The binder, a nanobody of 118 residues, covers a patch of strands and loops on a HutD-family protein from an unclassified Xanthomonadaceae bacterium. The strands present arginines and a methionine, while the loops add acidic side chains, a leucine and accessible backbone. All structures and binding effects here come from computation and have not been measured in a laboratory.

Target: MSDEIQIVRFAQTTRQRWRNDGGWTREIARHGDADEWHWRLSLAEVEQDGAFSLFPGIEREIVLLSGAGMAFEFADGERAMLTPESPRLRFDGGRKLHSRLLAGATTDFNLMWSPAHYRTQMWLRPLVGASTLFAAPPQTWVLHMISGTAQLQDADNQQLHTGDTLVLRGGQCRSRQRLEATGSAIVICLEAQD

Starting nanobody: EVQLQESGGGLVQAGGSLRLSCAASGSISGIYMMGWYRQAPGKQREVVAVIFSSGSTDYVDSVKGRFTISRDNAKNTVYLQMNSLKPEDTAVYYCNVRLGRNKATHEWGKGTLVTVSS

A model of the two together, with the target as the first chain:
């Protein structure tokens, strides 16, 4: 009752082609009300230059997972790059932008959320050895494996591999997941707010 | 069928300057993007700067304010002016051109070595 664990395997995600035929998206997880999501995790494969979909009222953070990267041009003339040197970018999802591939396709992790409902923090972390995740209500913690493996000691010793995602939700009280890992991961704290 | 020739590499002391050139020849109708990439020993090739047919430019943070990319469309040549060079800029520098929007139309040069001594 106190623990809520969701494991999303990369191999079990469904790849959806973009309307403009410029890439693919795999939804990992979403959470929200019956009528709308308040946060969403996805993986993208970007194969062509193009515009990003607009999400008014939504914040985004993109992490480059593979490829040379992308150059972004926002409608107001601001420019940014997503590259291995600077592999993460946070921006307002309602901003119109055009992306250009720097050399070949990219794969990217996307966090999107409603700032009216959630506050977020994200870390790109090496994982070496034992650690423990705690999710105190109203928090949700996410672990997305970039490389290596993680053994979930409080979930029947299941292993996460590259591309797999753990979602640990605070229940009535604090949830715990002990893990033994080697590699690197995206770690996210999603905290619900009134 | 597109040929790229880099030049201008060499040995320079920290704080110095170099200017790289890359001339494109062959079937070069409609170059969309030209750029400079570098590969340091033991690292993957990474972007340094790009210039689009529109004239817009983008730079990685580590070179902003020090490097300037430019192109001469009449000569189909891209330049990289590198000022205030640091030892961490030591790498083989590669020219790249994109003839279209598709990822499959990139052409690479053979590279030119830049060594920055402390």
């Amino acid at each position: 009752m106190s623990d809520e664990i969701q494991i999303v395997r990369f191999a079990q995600t469904t790849r959806q082609r973009w309307r403009n035929d410029g890439g693919w998206t795999r939804e990992i997880a979403r959470h929200g009300d019956a009528d709308e999501w308040h946060w969403r995790l996805s993986l993208a494969e970007v194969e062509q230059d193009g515009a990003f979909s607009l999400f008014p009222g939504i914040e985004r953070e993109i992490v480059l997972l593979s490829g040379a990267g992308m150059a972004f041009e926002f409608a107001d003339g601001e420019r940014a790059m997503l590259t291995p040197e600077s592999p993460r970018l946070r921006f307002d999802g309602g901003r119109k932008l055009h992306s250009r591939l720097l050399a070949g396709a990219t794969t990217d992790f996307n966090l999107m959320w409603s700032p009216a409902h959630y506050r977020t923090q994200m870390w790109l972390r090496p994982l070496v050895g034992a650690s423990t995740l705690f999710a105190a209500p109203p928090q949700t913690w996410v672990l997305h494996m970039i490389s290596g493996t993680a053994q979930l000691q409080d979930a029947d010793n299941q292993q996460l591999h590259t591309g797999d995602t753990l979602v640990l939700r605070g229940g009535q009280c604090r949830s715990r997941q002990r893990l033994e890992a080697t590699g690197s991961a995206i770690v996210i704290c999603l905290e619900a707010q009134d | 069928e597109v040929q790229l020739q880099e030049s201008g590499g060499g040995l320079v002391q920290a704080g110095g300057s170099l200017r790289l050139s890359c001339a494109a020849s062959g079937s070069i109708s409609g170059i969309y993007m030209m750029g400079w990439y570098r590969q340091a020993p033991g690292k993957q090739r990474e972007v340094v700067a790009v210039i689009f047919s529109s004239g817009s430019t983008d730079y990685v943070d580590s070179v902003k304010g020090r490097f300037t990319i430019s192109r001469d469309n009449a000569k189909n040549t891209v330049y990289l002016q590198m000022n205030s060079l640091k030892p961490e800029d030591t790498a083989v520098y590669y020219c790249n051109v994109r003839l279209g929007r598709n990822k499959a139309t990139h052409e690479w040069g053979k590279g030119t070595l830049v060594t920055v001594s402390s």

Numbering runs sequentially along each chain rather than following an antibody scheme. At the start, binder M33, V47 and V50 gather around target L102, binder D58 pairs with target R79, and framework residues 60 to 62 meet the loop carrying target E85. Each candidate mutates the baseline, the best design so far, which stays in place unless a candidate outranks it.

The first candidate is R98K+N102G, in CDR3. R98 forms a salt bridge with target D49 and a hydrogen bond to the backbone of target L101, while N102 has no lasting contact. Predicted affinity is higher, and this becomes the baseline. K98 keeps both interactions and G102 brushes target residues 47 to 49, although binder V47 leaves target M81. The contacts do not explain the gain.

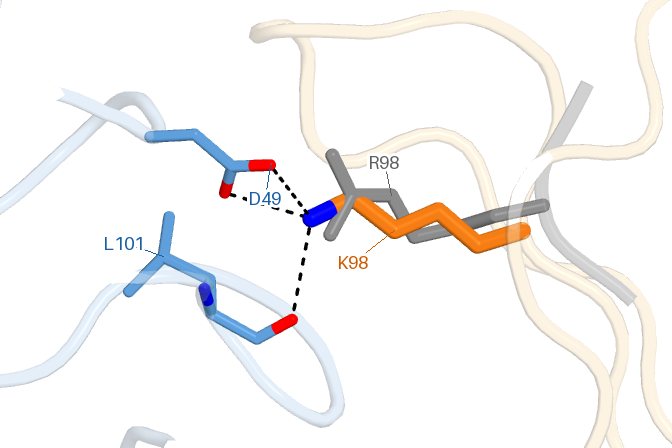
R98K with target D49 and L101, showing the old side chain in gray, the new one in orange and target residues in blue. The close-ups each come from a single predicted structure, whose polar contacts are dashed; the text goes by what most predictions agree on, which may be fewer bonds.

S56G+H106N changes a CDR2 serine that grazes target R79 and a CDR3 histidine resting on target A103. The pair is predicted to be very harmful. G56 stays near R79, N106 only skims target residues 102 to 104, and binder D58 loses its salt bridge. Losing that bridge or the ring's packing could account for the drop.

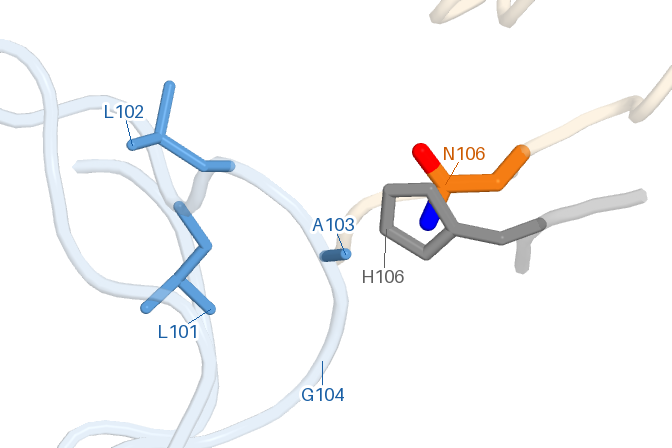
H106N beside target L101, L102, A103 and G104.

In F52L+S56R, both in CDR2, the original phenylalanine lies against target R100 and the serine is just within reach of target R79. The candidate ranks worse. L52 still meets R100, and R56 gains a salt bridge to target E73, but it also presses against the like-charged R79. Repulsion may outweigh that bridge and the other new contacts, including one between binder D58 and target R100.

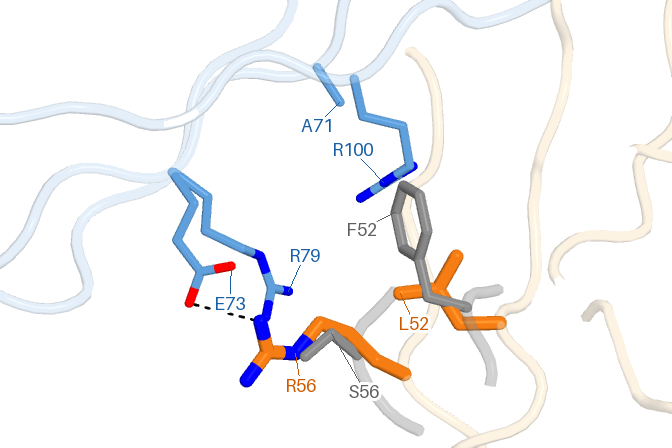
F52L+S56R with target A71, E73, R79 and R100.

V50T+H106R replaces the CDR2 valine touching target L102 and the histidine on target A103. Predicted affinity is far lower, and the complex has no reliable modelled arrangement. A hydroxyl beside the leucine or a long, charged chain over the alanine could each be a poor match for these nonpolar partners.

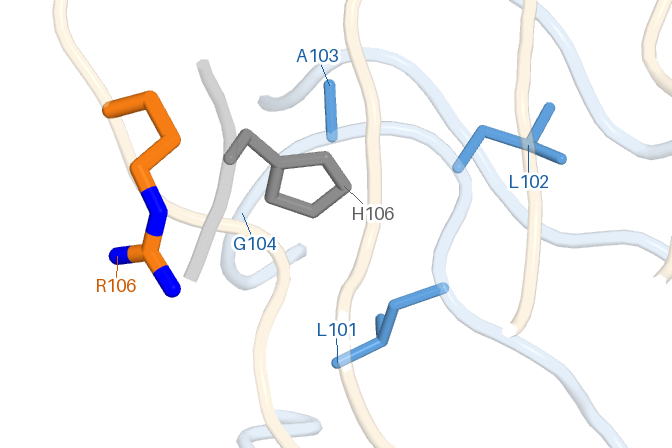
H106R and target residues L101 to G104.

V50S+T57I alters the same valine at target L102, along with a CDR2 threonine in marginal contact with target R79. This ranks much worse, and the binder cannot be placed with confidence. Serine is smaller and more polar than valine, so it would probably cover the leucine poorly, though T57I may share responsibility.

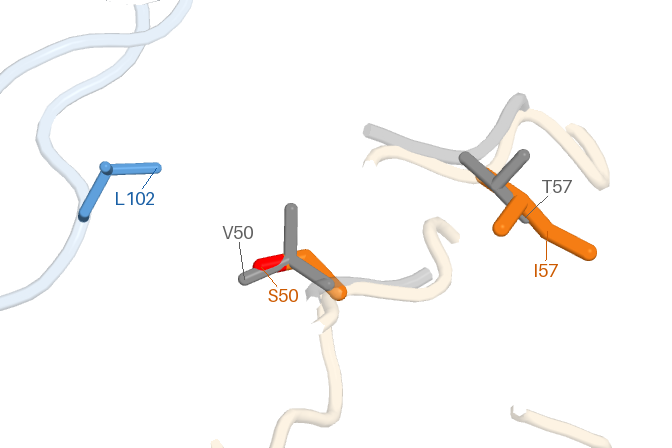
V50S+T57I, with target L102 drawn.

D58T+H106Q acts on the CDR2 aspartate, which pairs with target R79 and touches target M81, and on the histidine over target A103. The combination is predicted to be strongly harmful. No dependable binding geometry emerges. Threonine cannot supply the negative charge and glutamine has no ring, so either loss may matter.

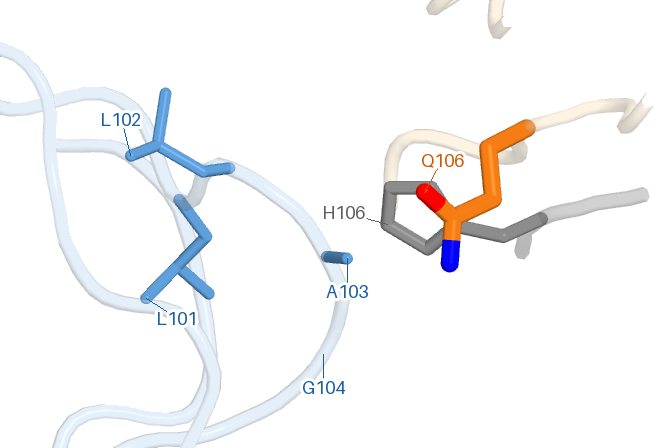
H106Q near target L101, L102, A103 and G104.

T57K+D58E changes the threonine at the fringe of target R79 and the aspartate bridging to it. Predicted affinity falls steeply. E58 nevertheless keeps the bridge and the contact with target M81, while K57 remains peripheral. A positive charge near R79 may be unfavorable, but the contacts show no clear cause.

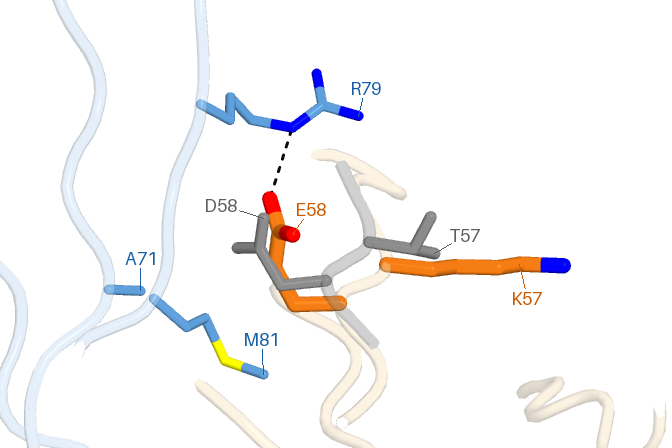
T57K+D58E alongside target A71, R79 and M81.

Y32L+D58E combines that change to the partner of target R79 with replacement of a CDR1 tyrosine lying on target R100. It is predicted to be harmless, with no real gain, so the baseline stays. L32 makes no persistent contact, and E58 again bridges to R79. The tyrosine seems dispensable and the longer acid tolerable, which points toward T57K as the previous candidate's problem.

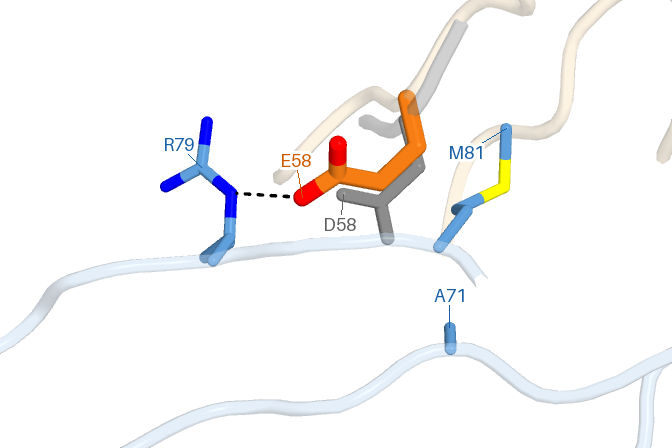
D58E with target A71, R79 and M81.

N96T+G102Y concerns CDR3 residues with only faint contacts, the asparagine to target L102 and the glycine to target residues 47 to 49. The candidate ranks far worse. T96 loses touch, Y102 adds no firm packing, and binder M33 comes away from target L102. Binder T57 and H106 gain hydrogen bonds involving backbone, but these may not make up for poorer coverage of the leucine.

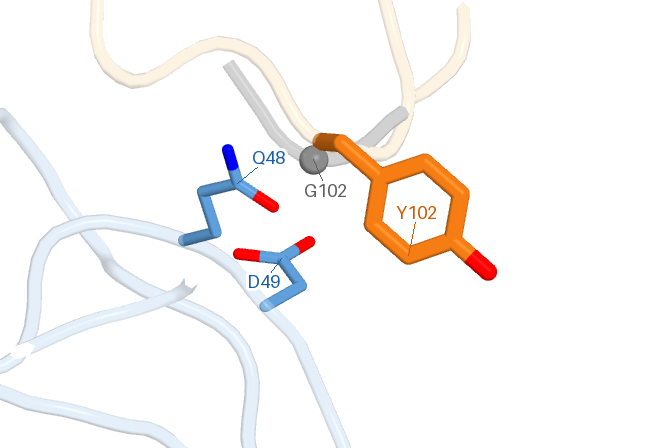
G102Y next to target Q48 and D49.

Y32D+R101S replaces the tyrosine on target R100 and a CDR3 arginine with no regular partner. The pair is predicted to be helpful and becomes the baseline. D32 forms a salt bridge with R100, despite sitting near the like-charged target D49. S101 lightly touches D49, and binder H106 gains a hydrogen bond to the backbone of target L102. Better charge matching around R100 is plausible, but neither mutation can be credited alone.

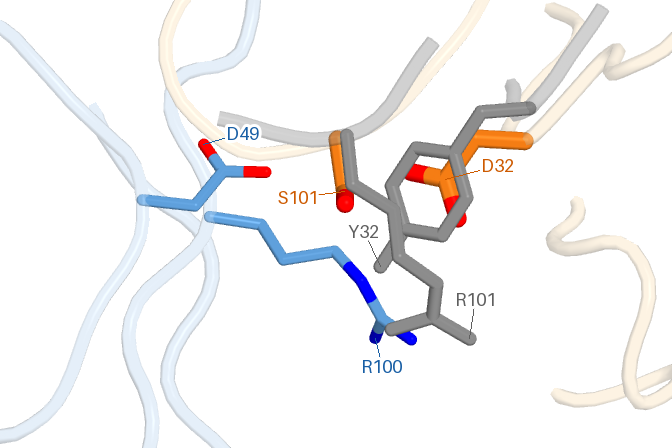
Y32D+R101S with target D49 and R100.

D32N+S101E revisits the aspartate paired with target R100 and the serine near target D49. The ranking is about the same. N32 has only a glancing contact with R100, E101 has one with D49, and the hydrogen bond from binder H106 disappears. The bridge at 32 therefore looks optional. Both versions carry the same net charge, which may matter more than its exact position.

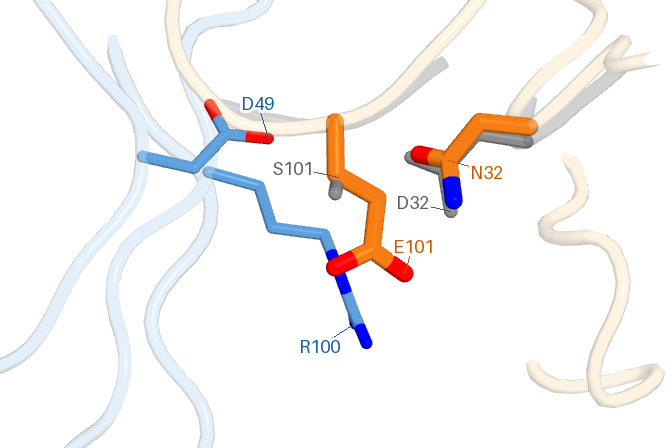
D32N+S101E with target D49 and R100.

D58E+K98L changes the partner of target R79 and the lysine that binds target D49 and the backbone of target L101. Predicted affinity is much lower. L98 leans on target R100 but makes neither polar interaction, and E58 touches R79 without a salt bridge. Binder Y37 and H106 now lie against target L102, while binder V50 leaves it. Since D58E was tolerated beside Y32L, losing the lysine is the likelier cause.

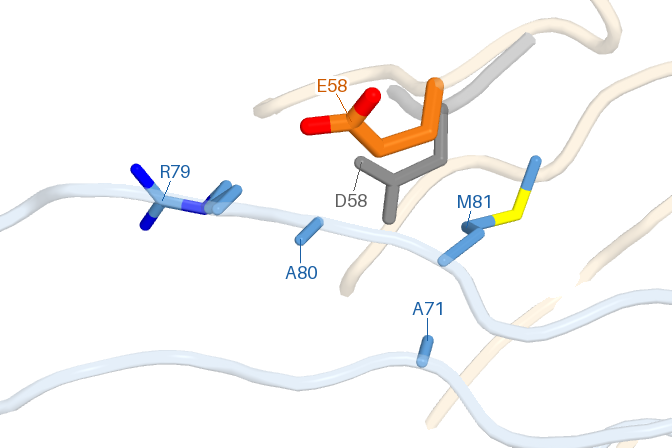
D58E among target A71, R79, A80 and M81.

F52L+Y59F, in CDR2, alters the ring now lying against target R79 and R100 and a tyrosine that grazes target M81. It is predicted to be harmless but is not adopted. L52 retains the R100 contact, and F59 stays marginal. Leucine appears adequate here, making S56R the more probable source of the earlier F52L+S56R decline.

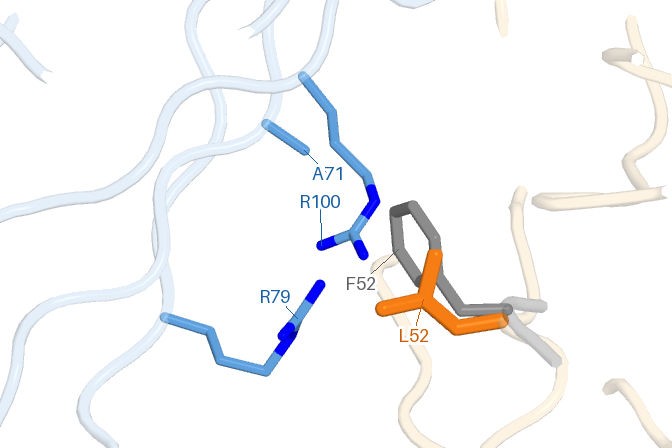
F52L with target A71, R79 and R100.

M33L+F52Q exchanges the CDR1 methionine on target L102 and the phenylalanine at the target's arginines. Predicted affinity hardly moves. L33 touches both target L102 and R100, and Q52 hydrogen-bonds to R100. These gains may be offset by the loss of hydrogen bonds from binder G102 to target D49 and from binder H106 to target L102.

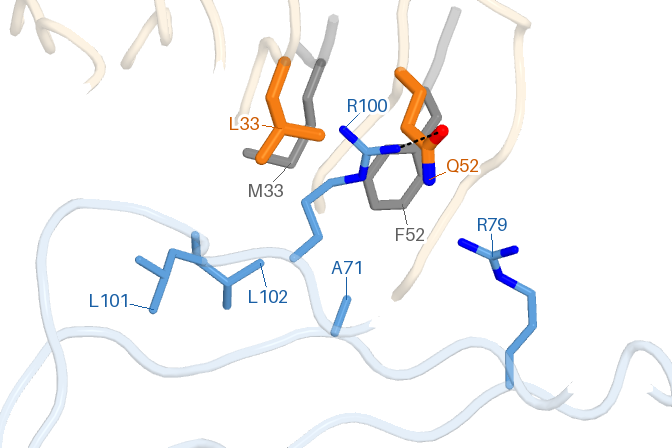
M33L+F52Q with target A71, R79, R100, L101 and L102.

F52Y+S56T modifies the same phenylalanine and the serine, which in this baseline also rests against target R79. The candidate ranks level with the baseline. Y52 hydrogen-bonds to R79 while staying on target R100, and T56 keeps the serine's contact. Binder V47 regains target M81 and binder H106 loses its hydrogen bond, so these conservative changes seem to trade one small interaction for another.

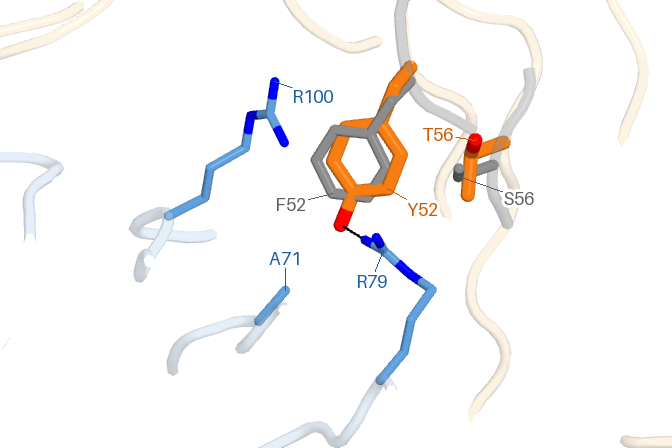
F52Y+S56T near target A71, R79 and R100.

G102P+H106Y changes the glycine, whose backbone hydrogen-bonds to that of target D49, and the histidine, which touches target A103 and bonds to the backbone of target L102. Predicted affinity is higher, and the candidate becomes the baseline. P102 keeps the backbone bond and nestles against target Q48 and D49, while binder S101 gains a hydrogen bond to D49. Y106 spreads across target L102, A103 and G104 and bonds to the G104 backbone. Proline may stiffen CDR3, and the larger ring may cover a surface that asparagine, glutamine and arginine suit poorly, but their shares cannot be separated.

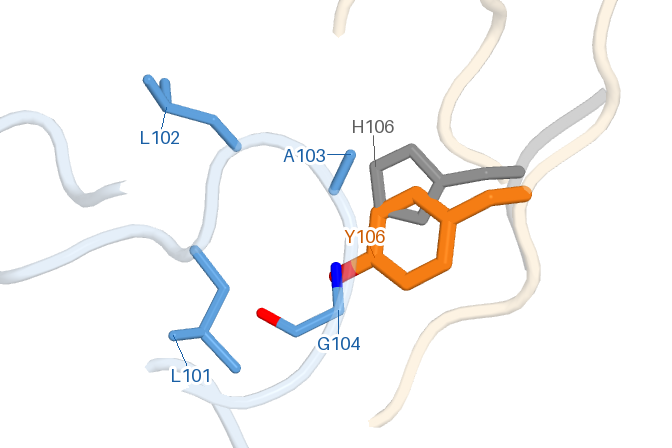
H106Y with target L101, L102, A103 and G104.

F52Y+S101T alters the phenylalanine, now touching target A71, R79 and R100, and the serine bonded to target D49. The pair is predicted to be harmless, and the baseline is retained. T101 preserves the hydrogen bond. Y52 keeps A71 and R100, while binder T57 and D58 make additional contact with R79, which may explain the even result.

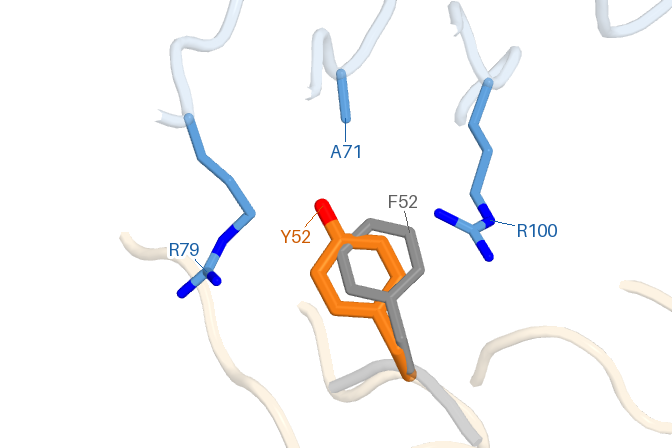
F52Y beside target A71, R79 and R100.

F52K+T57V replaces that phenylalanine and the threonine at the edge of target R79. It ranks far worse, with no trustworthy placement of the binder. A lysine facing the target's arginines would probably be repelled. However, every candidate that changes T57 fares badly, so the valine may also contribute.

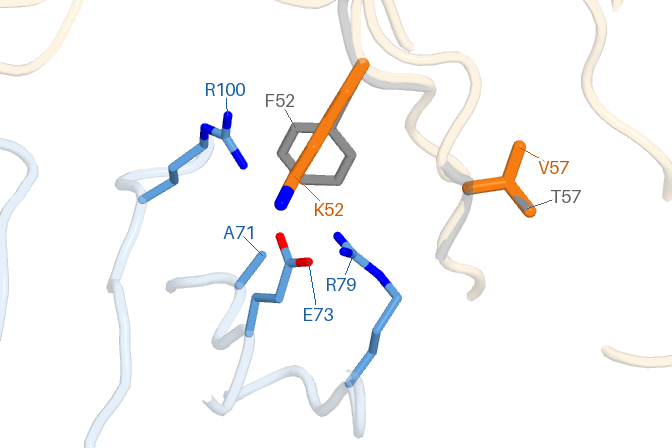
F52K+T57V laid onto the baseline's pose, with target A71, E73, R79 and R100.

The best design overall is the baseline set by G102P+H106Y. It differs from the start by Y32D+R98K+R101S+N102P+H106Y, ranks far better, and has a confidently predicted interface.

Final nanobody: EVQLQESGGGLVQAGGSLRLSCAASGSISGIDMMGWYRQAPGKQREVVAVIFSSGSTDYVDSVKGRFTISRDNAKNTVYLQMNSLKPEDTAVYYCNVKLGSPKATYEWGKGTLVTVSS

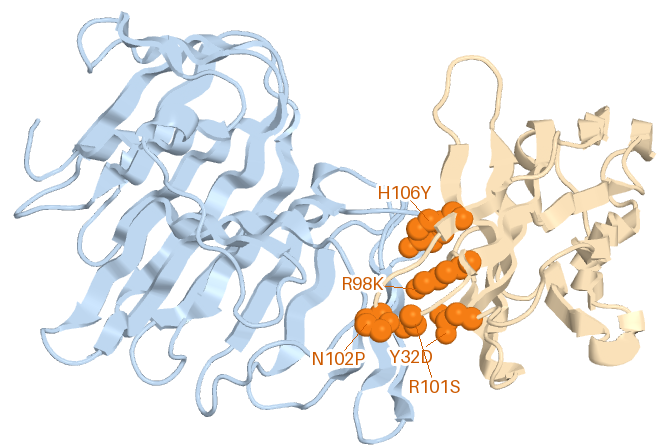
The whole final complex, with the target pale blue, the binder pale orange and side chains that differ from the start as orange spheres.

The predictions favor a binder that surrounds target L102 with nonpolar side chains: methionine or leucine at 33, and the valines at 47 and 50. They also favor a ring at binder 106, with tyrosine in the best design, lying along target residues 102 to 104. Binder Y37 and W108 support this patch, and binder residues 60 to 62 hold the target E85 loop, though none of these was varied.

Around that core, the predictions favor an acid at binder 58 for target R79 and a positive residue at binder 98 for target D49, assisted by serine or threonine at 101 and proline at 102. Binder 32 can pair an aspartate with target R100, though this appears optional, and binder 52 accepts phenylalanine, tyrosine, leucine or glutamine.

The changes to avoid, all judged from paired mutations, are added positive charge at binder 52, 56 or 57 near the target's arginines, polar residues at 50, loss of the charge at 58 or 98, and loss of the ring at 106. Binder T57 is best kept, and tyrosine at 102 and threonine at 96 are suspect.